The target was an HTH MerR-type domain-containing protein from Priestia endophytica, or possibly one domain of it. The site was a largely helical surface with adjoining loops, where hydrophobic side chains lay among a few charged ones.

Target sequence: MSKNYTMKELVEQYNVSEDTLRYYEKIELLPPVDRKANGHRVYKEVHKETLKMIKCLKKTGMSLQQYLQALNVQLTENELHELDHIFDQNNG

The binder was a nanobody, which began as: QVQLVESGGGLVRTGGSLRLSCAASGSSSIILRAKWYRQAPGLQREWIATITGIGYTRYASSVEGRFTGSRENEETVYLYLNNLEPEDTAVYYCEVFLLGSERSYWGQGTQVTVSS

Co-folded model of the target and the binder:
């Protein structure tokens, strides 16, 4: 499921400035950012996950490999549980 | 000092494949985002792929489905070039943004030549 975020929400959640978000967009560290008709930025899950990764790497000093391995383990467990749940519903 | 090294170019026949490599060396650095570009003789440099640290990838329409970007580790990314055509002949460049330095670096380029 896709969720949208405002600039204000990301600033508060990840303790980054608006200028930092604009910079990350300019250097394409963030994937392309959509705009509403009123010109306001629309951030998506991929933008949030990018900021989450950067915050974690800076805060903990862990390697990117360590981060991705931890993330992959969490997603794999969730994916397996989600698939088992779906199959159980269909059979039940 | 950070050094960015591209490799993997060469001469290949139409329909062939190559794997390009882009590696950051020196201090332990994390590639947060890598972009691949190419420049054919007499043409402007063209963006072709973006790979981010969380695994987001995006491709130019001219190469989508034939080229695949991937990460080997914190300091190395690849670009797999498949089903190559003579029009893919170009110098290929990578540009990376590193966590530690918070700067972008360009490689010197690697030549890809596709013969008919």

All structures and changes in binding described here were computed, and none was checked by experiment. Numbering runs sequentially along each chain and follows no antibody scheme.

In the starting model, CDR1 lay against target I27, E28 and L29 and also reached L64. CDR2 met target P31 and the helix running from V46 to M53, while CDR3 covered target Y23, I27, L29, L57 and K58. The framework added contacts around target L64. Each variant was built on the best design so far, the baseline, and compared with it.

The first variant changed I to Q at position 54 in CDR2, where the isoleucine had rested on target V46, E49, T50 and M53. Predicted binding was greatly reduced. The model could no longer place the nanobody reliably, probably because a polar amide was a poor substitute for branched hydrocarbon on this helix face.

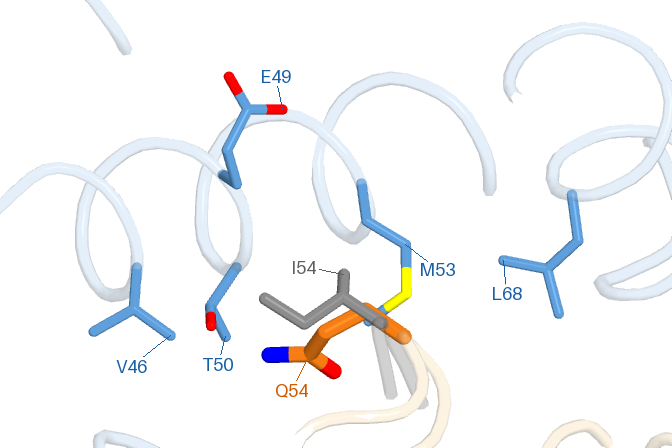
I to Q at binder position 54, with the old side chain in gray, the new one in orange, and target V46, E49, T50, M53 and L68 in blue. These views use one predicted model apiece and draw its polar contacts as dashes; some don't hold up in repeat predictions, and the text doesn't count them.

In CDR3, L to P at position 99 replaced a leucine that lay against target L57 and K58. This variant came out far behind in the prediction, with no dependable binding mode. Proline has less reach than leucine and restricts the backbone, and either effect could have been responsible.

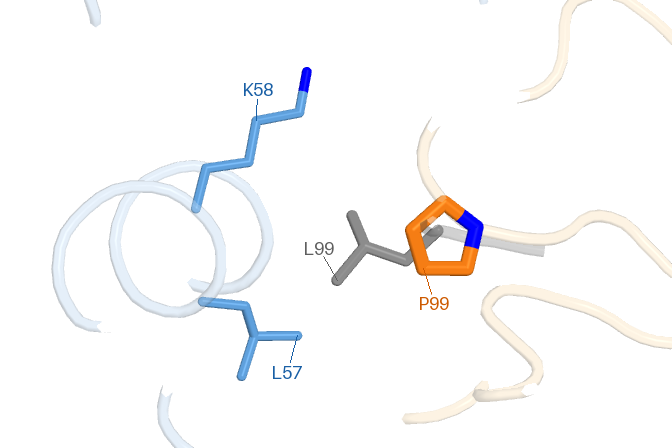
L to P at binder position 99, beside target L57 and K58.

Further along that loop, E to Y at position 102 removed the glutamate that formed a salt bridge with target K58. The mutation was predicted to weaken binding severely. No convincing complex emerged, which suggested that a neutral aromatic ring could not stand in for the charge facing the lysine.

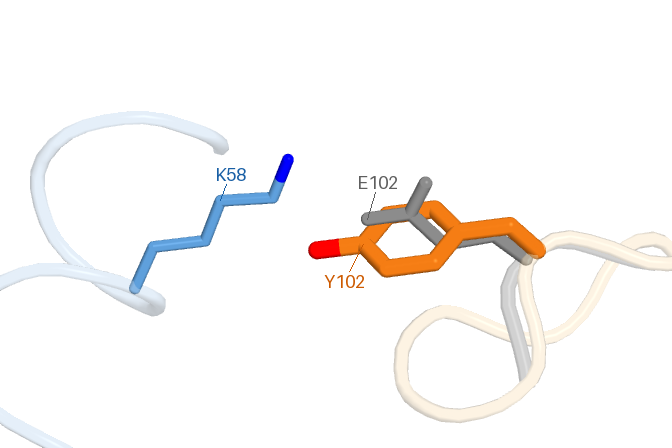
E to Y at binder position 102, beside target K58.

The same E to Y at position 102 was then paired with R to E at position 103, whose arginine had no lasting contact with the target. The pair was predicted to be highly damaging, and the docking was again uncertain. An acid one position along apparently could not replace the one that had met target K58.

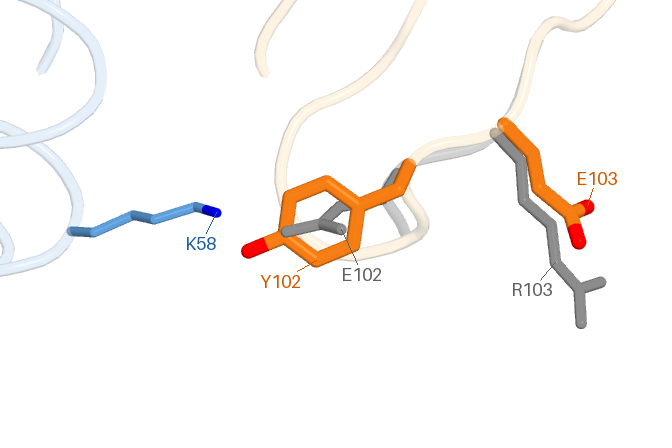
E to Y at binder position 102 and R to E at 103, with target K58.

Back in CDR2, G to I at position 53 added a side chain where glycine had only grazed target M53, L64 and L68. Predicted binding was essentially unchanged, so the starting design remained the baseline. The isoleucine did settle against target M53, but that gain may have been offset by the loss of glycine's backbone freedom.

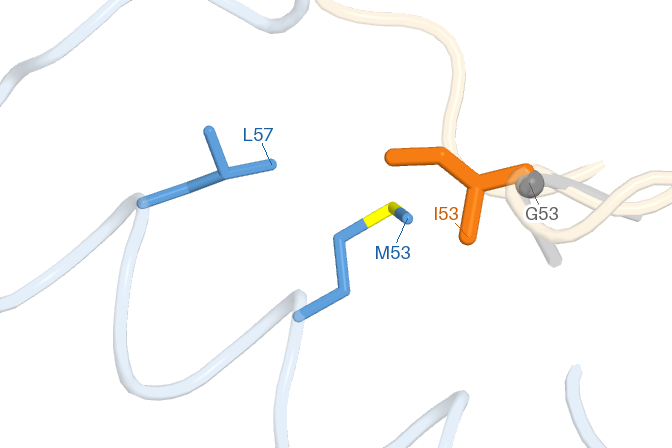
G to I at binder position 53, near target M53 and L57.

Another variant combined I to L at position 30 in CDR1 with Y to L at position 56 in CDR2. The old residues had touched target L64 and P31, respectively. It came out behind in the prediction. With no trustworthy structure and both mutations made together, the loss could not be assigned to either.

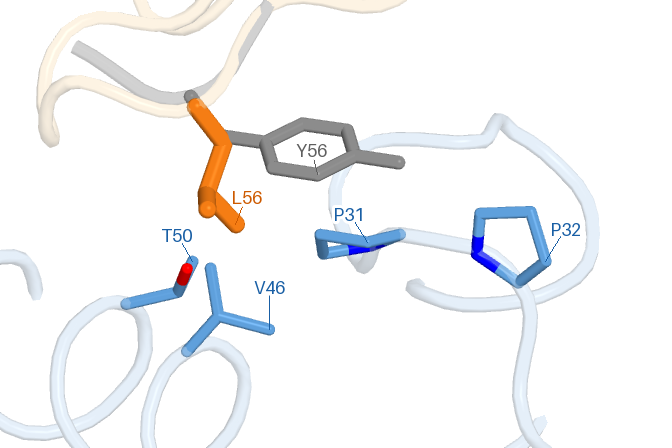
Y to L at binder position 56, with target P31, P32, V46 and T50.

G to I at position 53 then returned alongside G to D at position 100 in CDR3. The first glycine had skimmed the target, and the second had no regular partner there. This combination was predicted to strengthen binding greatly, and it became the baseline. Binder I53 now touched both target M53 and L64, and framework E74 gained a hydrogen bond to the backbone of that leucine, while binder I54 lost contact with target T50 and M53. Since the isoleucine alone had made little difference, the aspartate evidently mattered, by itself or in combination. It made no stable contact, so an effect on loop shape or overall charge was only a guess.

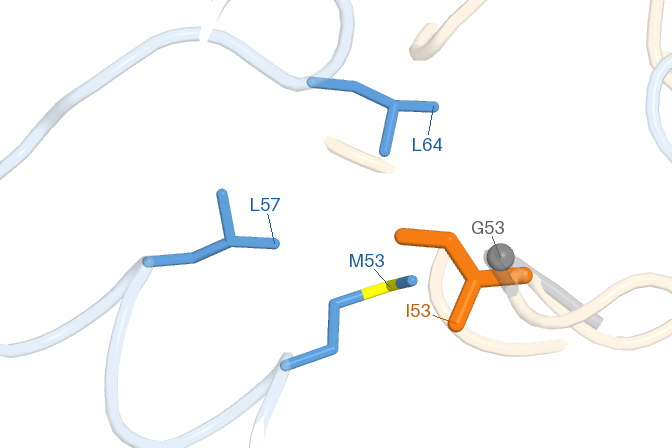
G to I at binder position 53, among target M53, L57 and L64.

On this new baseline, E to Y at position 102 again took away the salt-bridge partner of target K58. Predicted binding fell sharply, and the nanobody had no well-defined position. The mutations just adopted did not seem to have made the charge pair dispensable.

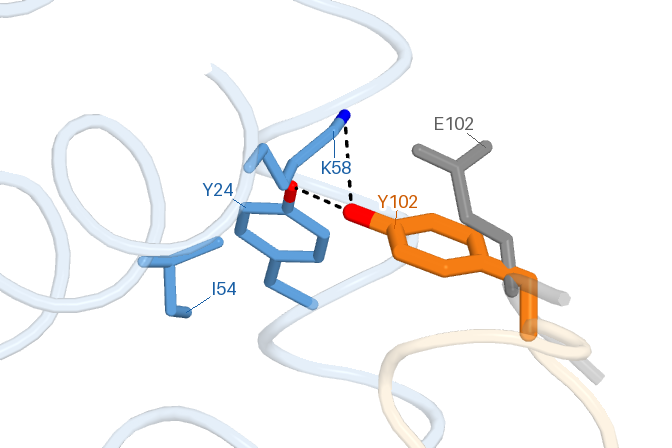
E to Y at binder position 102, with target Y24, I54 and K58.

R to Y at position 58 altered a CDR2 arginine that, in this baseline, formed a salt bridge with target E28. The prediction put the variant far behind. It gave no reliable structure to inspect, but the loss of a positive charge beside that glutamate was a plausible cause.

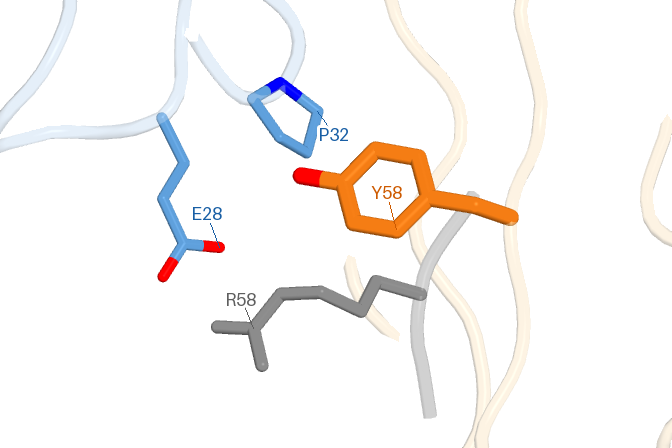
R to Y at binder position 58, near target E28 and P32.

Next, L to P at position 99 and E to Y at position 102 were made together, replacing the leucine on target L57 and K58 and the glutamate paired with that lysine. Binding was predicted to be much weaker, and the arrangement of the complex was unresolved. Each mutation had been costly alone, and neither appeared to compensate for the other.

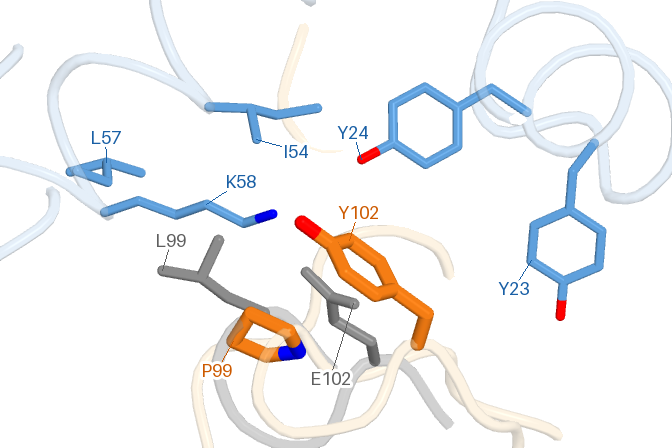
L to P at binder position 99 and E to Y at 102, with target Y23, Y24, I54, L57 and K58.

R to E at position 103 was also tried alone, reversing the charge of a CDR3 residue with no persistent target contact. It was predicted to be tolerated, without clear gain or loss, and was not carried forward. The glutamate found no partner either. This pointed to position 102 as the source of the trouble when the two neighbours had been mutated together.

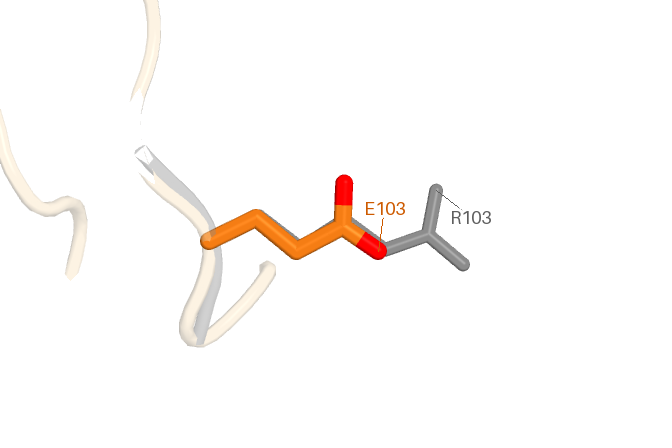
R to E at binder position 103, with no target residue near enough to be drawn.

In CDR2, Y to P at position 56 removed a ring that by now leaned on target P31 and P32. Predicted binding improved, and this variant became the baseline. The proline itself had no consistent target contact, but binder I30 gained contacts with target L57 and L64, and binder I54 regained target M53. Removing the bulky ring or stiffening the loop may have let the hydrophobic residues elsewhere seat more closely.

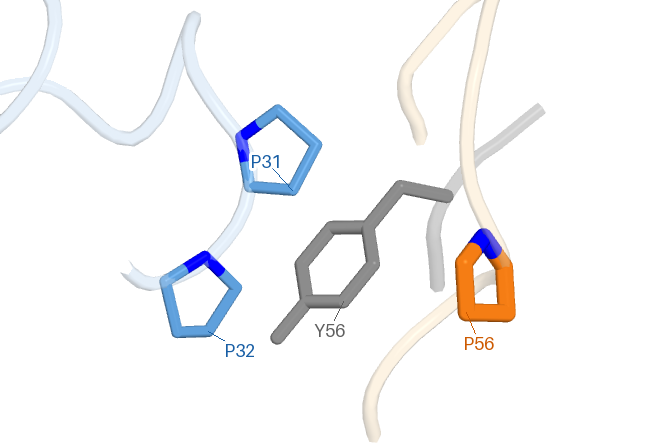
Y to P at binder position 56, beside target P31 and P32.

L to I at position 32 in CDR1 exchanged one isomer for another, at a residue in contact with target L29 and I54. It was predicted to be very damaging. The isoleucine kept target L29 but no longer reached target I54, and binder F97 lost its own contact with target L29. Moving the branch closer to the backbone probably disturbed a snug cluster in which shape mattered as well as hydrophobicity.

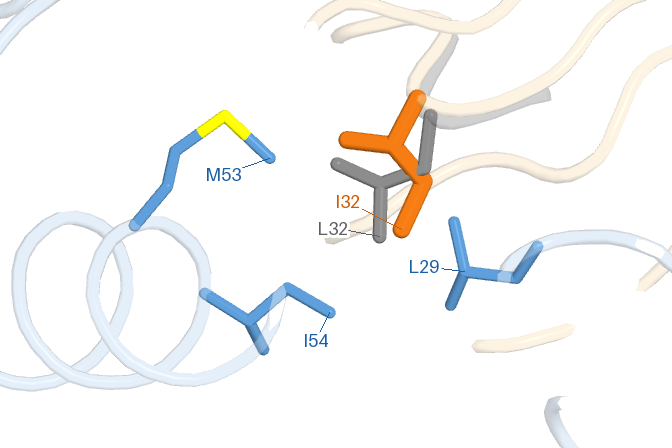
L to I at binder position 32, with target L29, M53 and I54.

F to E at position 97 in CDR3 replaced the ring that covered target Y23, I27 and L29. This variant came out far behind in the prediction and could not be docked with any certainty. It likely paid both for losing a broad nonpolar surface and for bringing a carboxylate up to a hydrophobic patch.

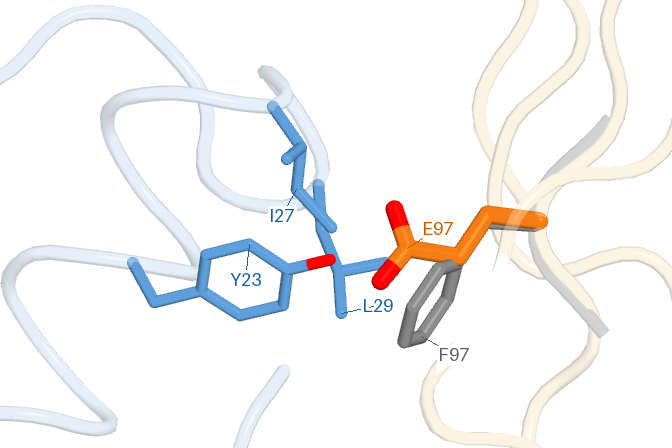
F to E at binder position 97, facing target Y23, I27 and L29.

Within CDR1, I to L at position 30 was combined with K to R at position 35. The isoleucine had touched target L57 and L64, and the lysine had lain along target E28 in a salt bridge. Predicted binding was greatly reduced. The leucine retained only target L64, while the arginine kept the salt bridge without the close packing. Both swaps preserved chemistry but altered shape, and either could have loosened the fit.

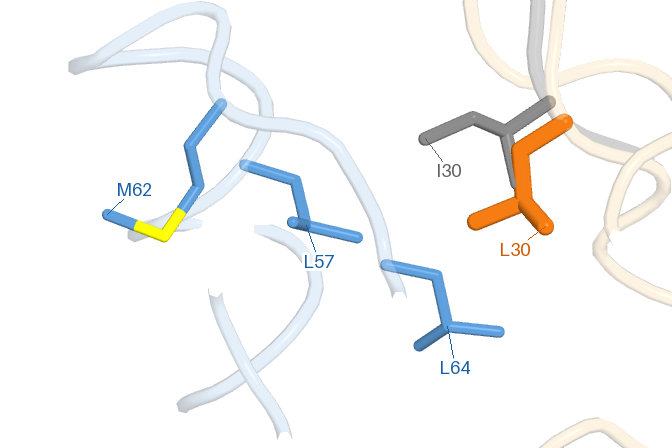
I to L at binder position 30, with target L57, M62 and L64.

R to V at position 33 shortened a CDR1 residue that hydrogen-bonded to the backbone of target I27 and stretched across E28 and L29. The mutation was predicted to weaken binding. Valine touched only target L29, while binder L32 lost target I54 and binder F97 lost target L29. The long arginine thus seemed to help position its neighbours as well as supply a hydrogen bond.

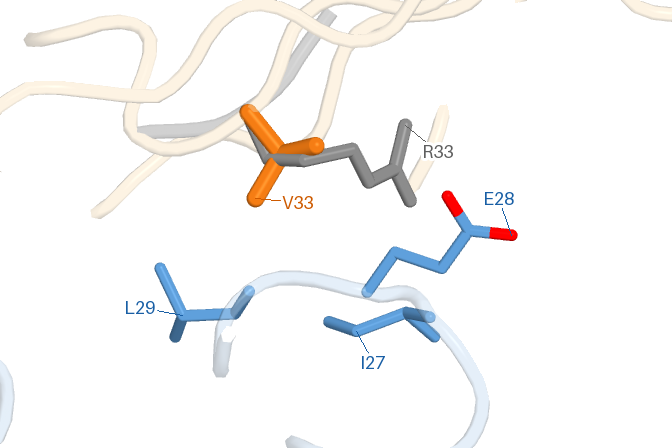
R to V at binder position 33, beside target I27, E28 and L29.

I to V at position 54 came together with L to F at position 99. The isoleucine had sat on target V46, E49, T50 and M53, and the leucine on target L57 and K58. The pair came out behind in the prediction. Valine fell short of target M53, phenylalanine kept the leucine's partners, and binder L32 lost target I54. The smaller side chain in CDR2, the larger one in CDR3, or both might have been responsible.

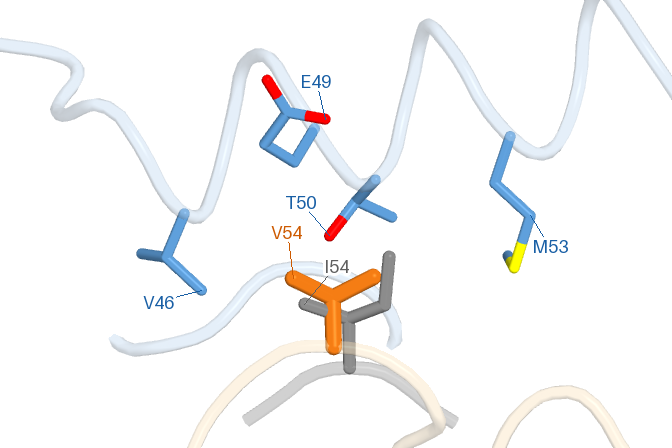
I to V at binder position 54, against target V46, E49, T50 and M53.

T to K at position 50 in CDR2 put a positive charge where threonine had hydrogen-bonded to target E28. Predicted binding was reduced. The lysine formed a salt bridge with that glutamate, but binder R58 lost both its own bridge to it and its contact with target P32. The new charge appeared to displace an existing partner at an already crowded carboxylate.

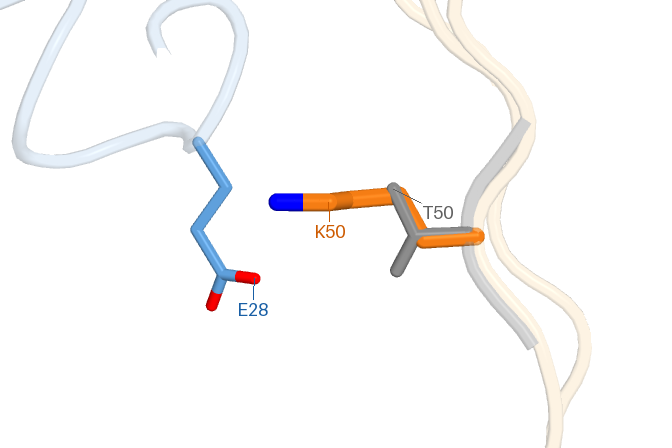
T to K at binder position 50, beside target E28.

R to Y at position 58 was repeated on the baseline carrying P56, where the arginine paired with target E28 and also rested on target P32. It was predicted to be damaging, though less so than before. Tyrosine kept the contact with target P32 but lost the salt bridge, again suggesting that the charge was what counted here.

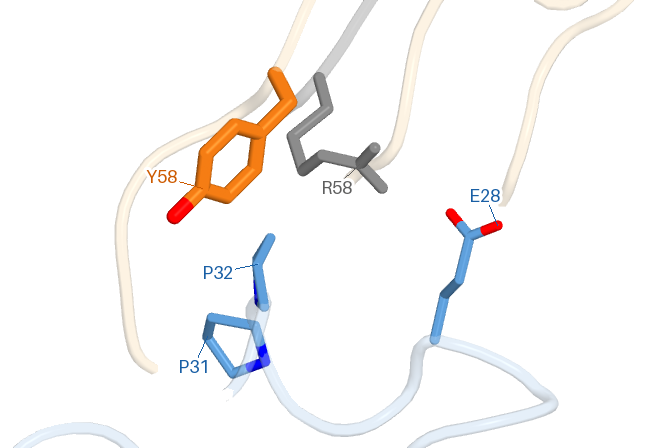
R to Y at binder position 58, with target E28, P31 and P32.

The best design overall carried G to I at position 53, Y to P at position 56 and G to D at position 100. It came out far ahead of the starting nanobody in the prediction, with a confidently modelled interface.

Final sequence: QVQLVESGGGLVRTGGSLRLSCAASGSSSIILRAKWYRQAPGLQREWIATITIIGPTRYASSVEGRFTGSRENEETVYLYLNNLEPEDTAVYYCEVFLLDSERSYWGQGTQVTVSS

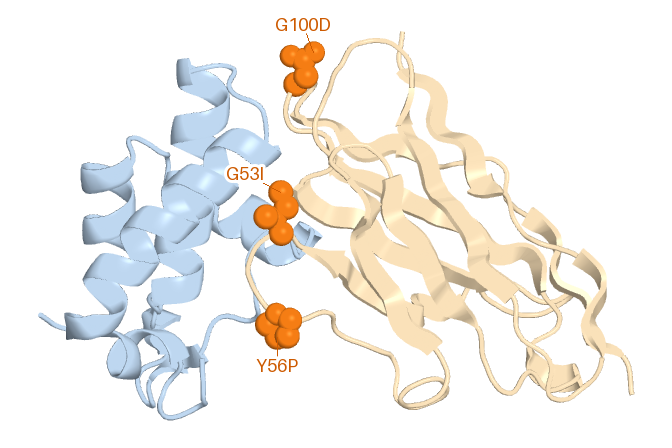
The whole final complex, with the target in pale blue, the binder in pale orange and the side chains that differ from the start as orange spheres.

Against this target, the predictions favored closely fitted hydrophobic side chains. Binder L32 and F97 shared target L29, with the ring extending to target Y23 and I27. Binder I54 lay along the target helix from V46 to M53, and binder I30, I53 and L99 between them covered target M53, L57 and L64. Framework R71 and E74 also met target L64, though neither was varied. Proline was preferred to tyrosine at binder position 56, and D100 was favored in the company of I53, although neither the proline nor the aspartate held a stable contact.

Around that hydrophobic surface, the predictions favored specific polar partners: an acid at binder position 102 for target K58, binder K35 and R58 with the small, neutral T50 for target E28, and binder R33 for the backbone of target I27. They argued against trading the salt bridges for aromatic rings, crowding another positive charge onto target E28, putting polar groups at binder positions 54 or 97, or placing proline at 99. Even conservative swaps called for care, most clearly at binder position 32, where predicted binding depended on having leucine rather than isoleucine.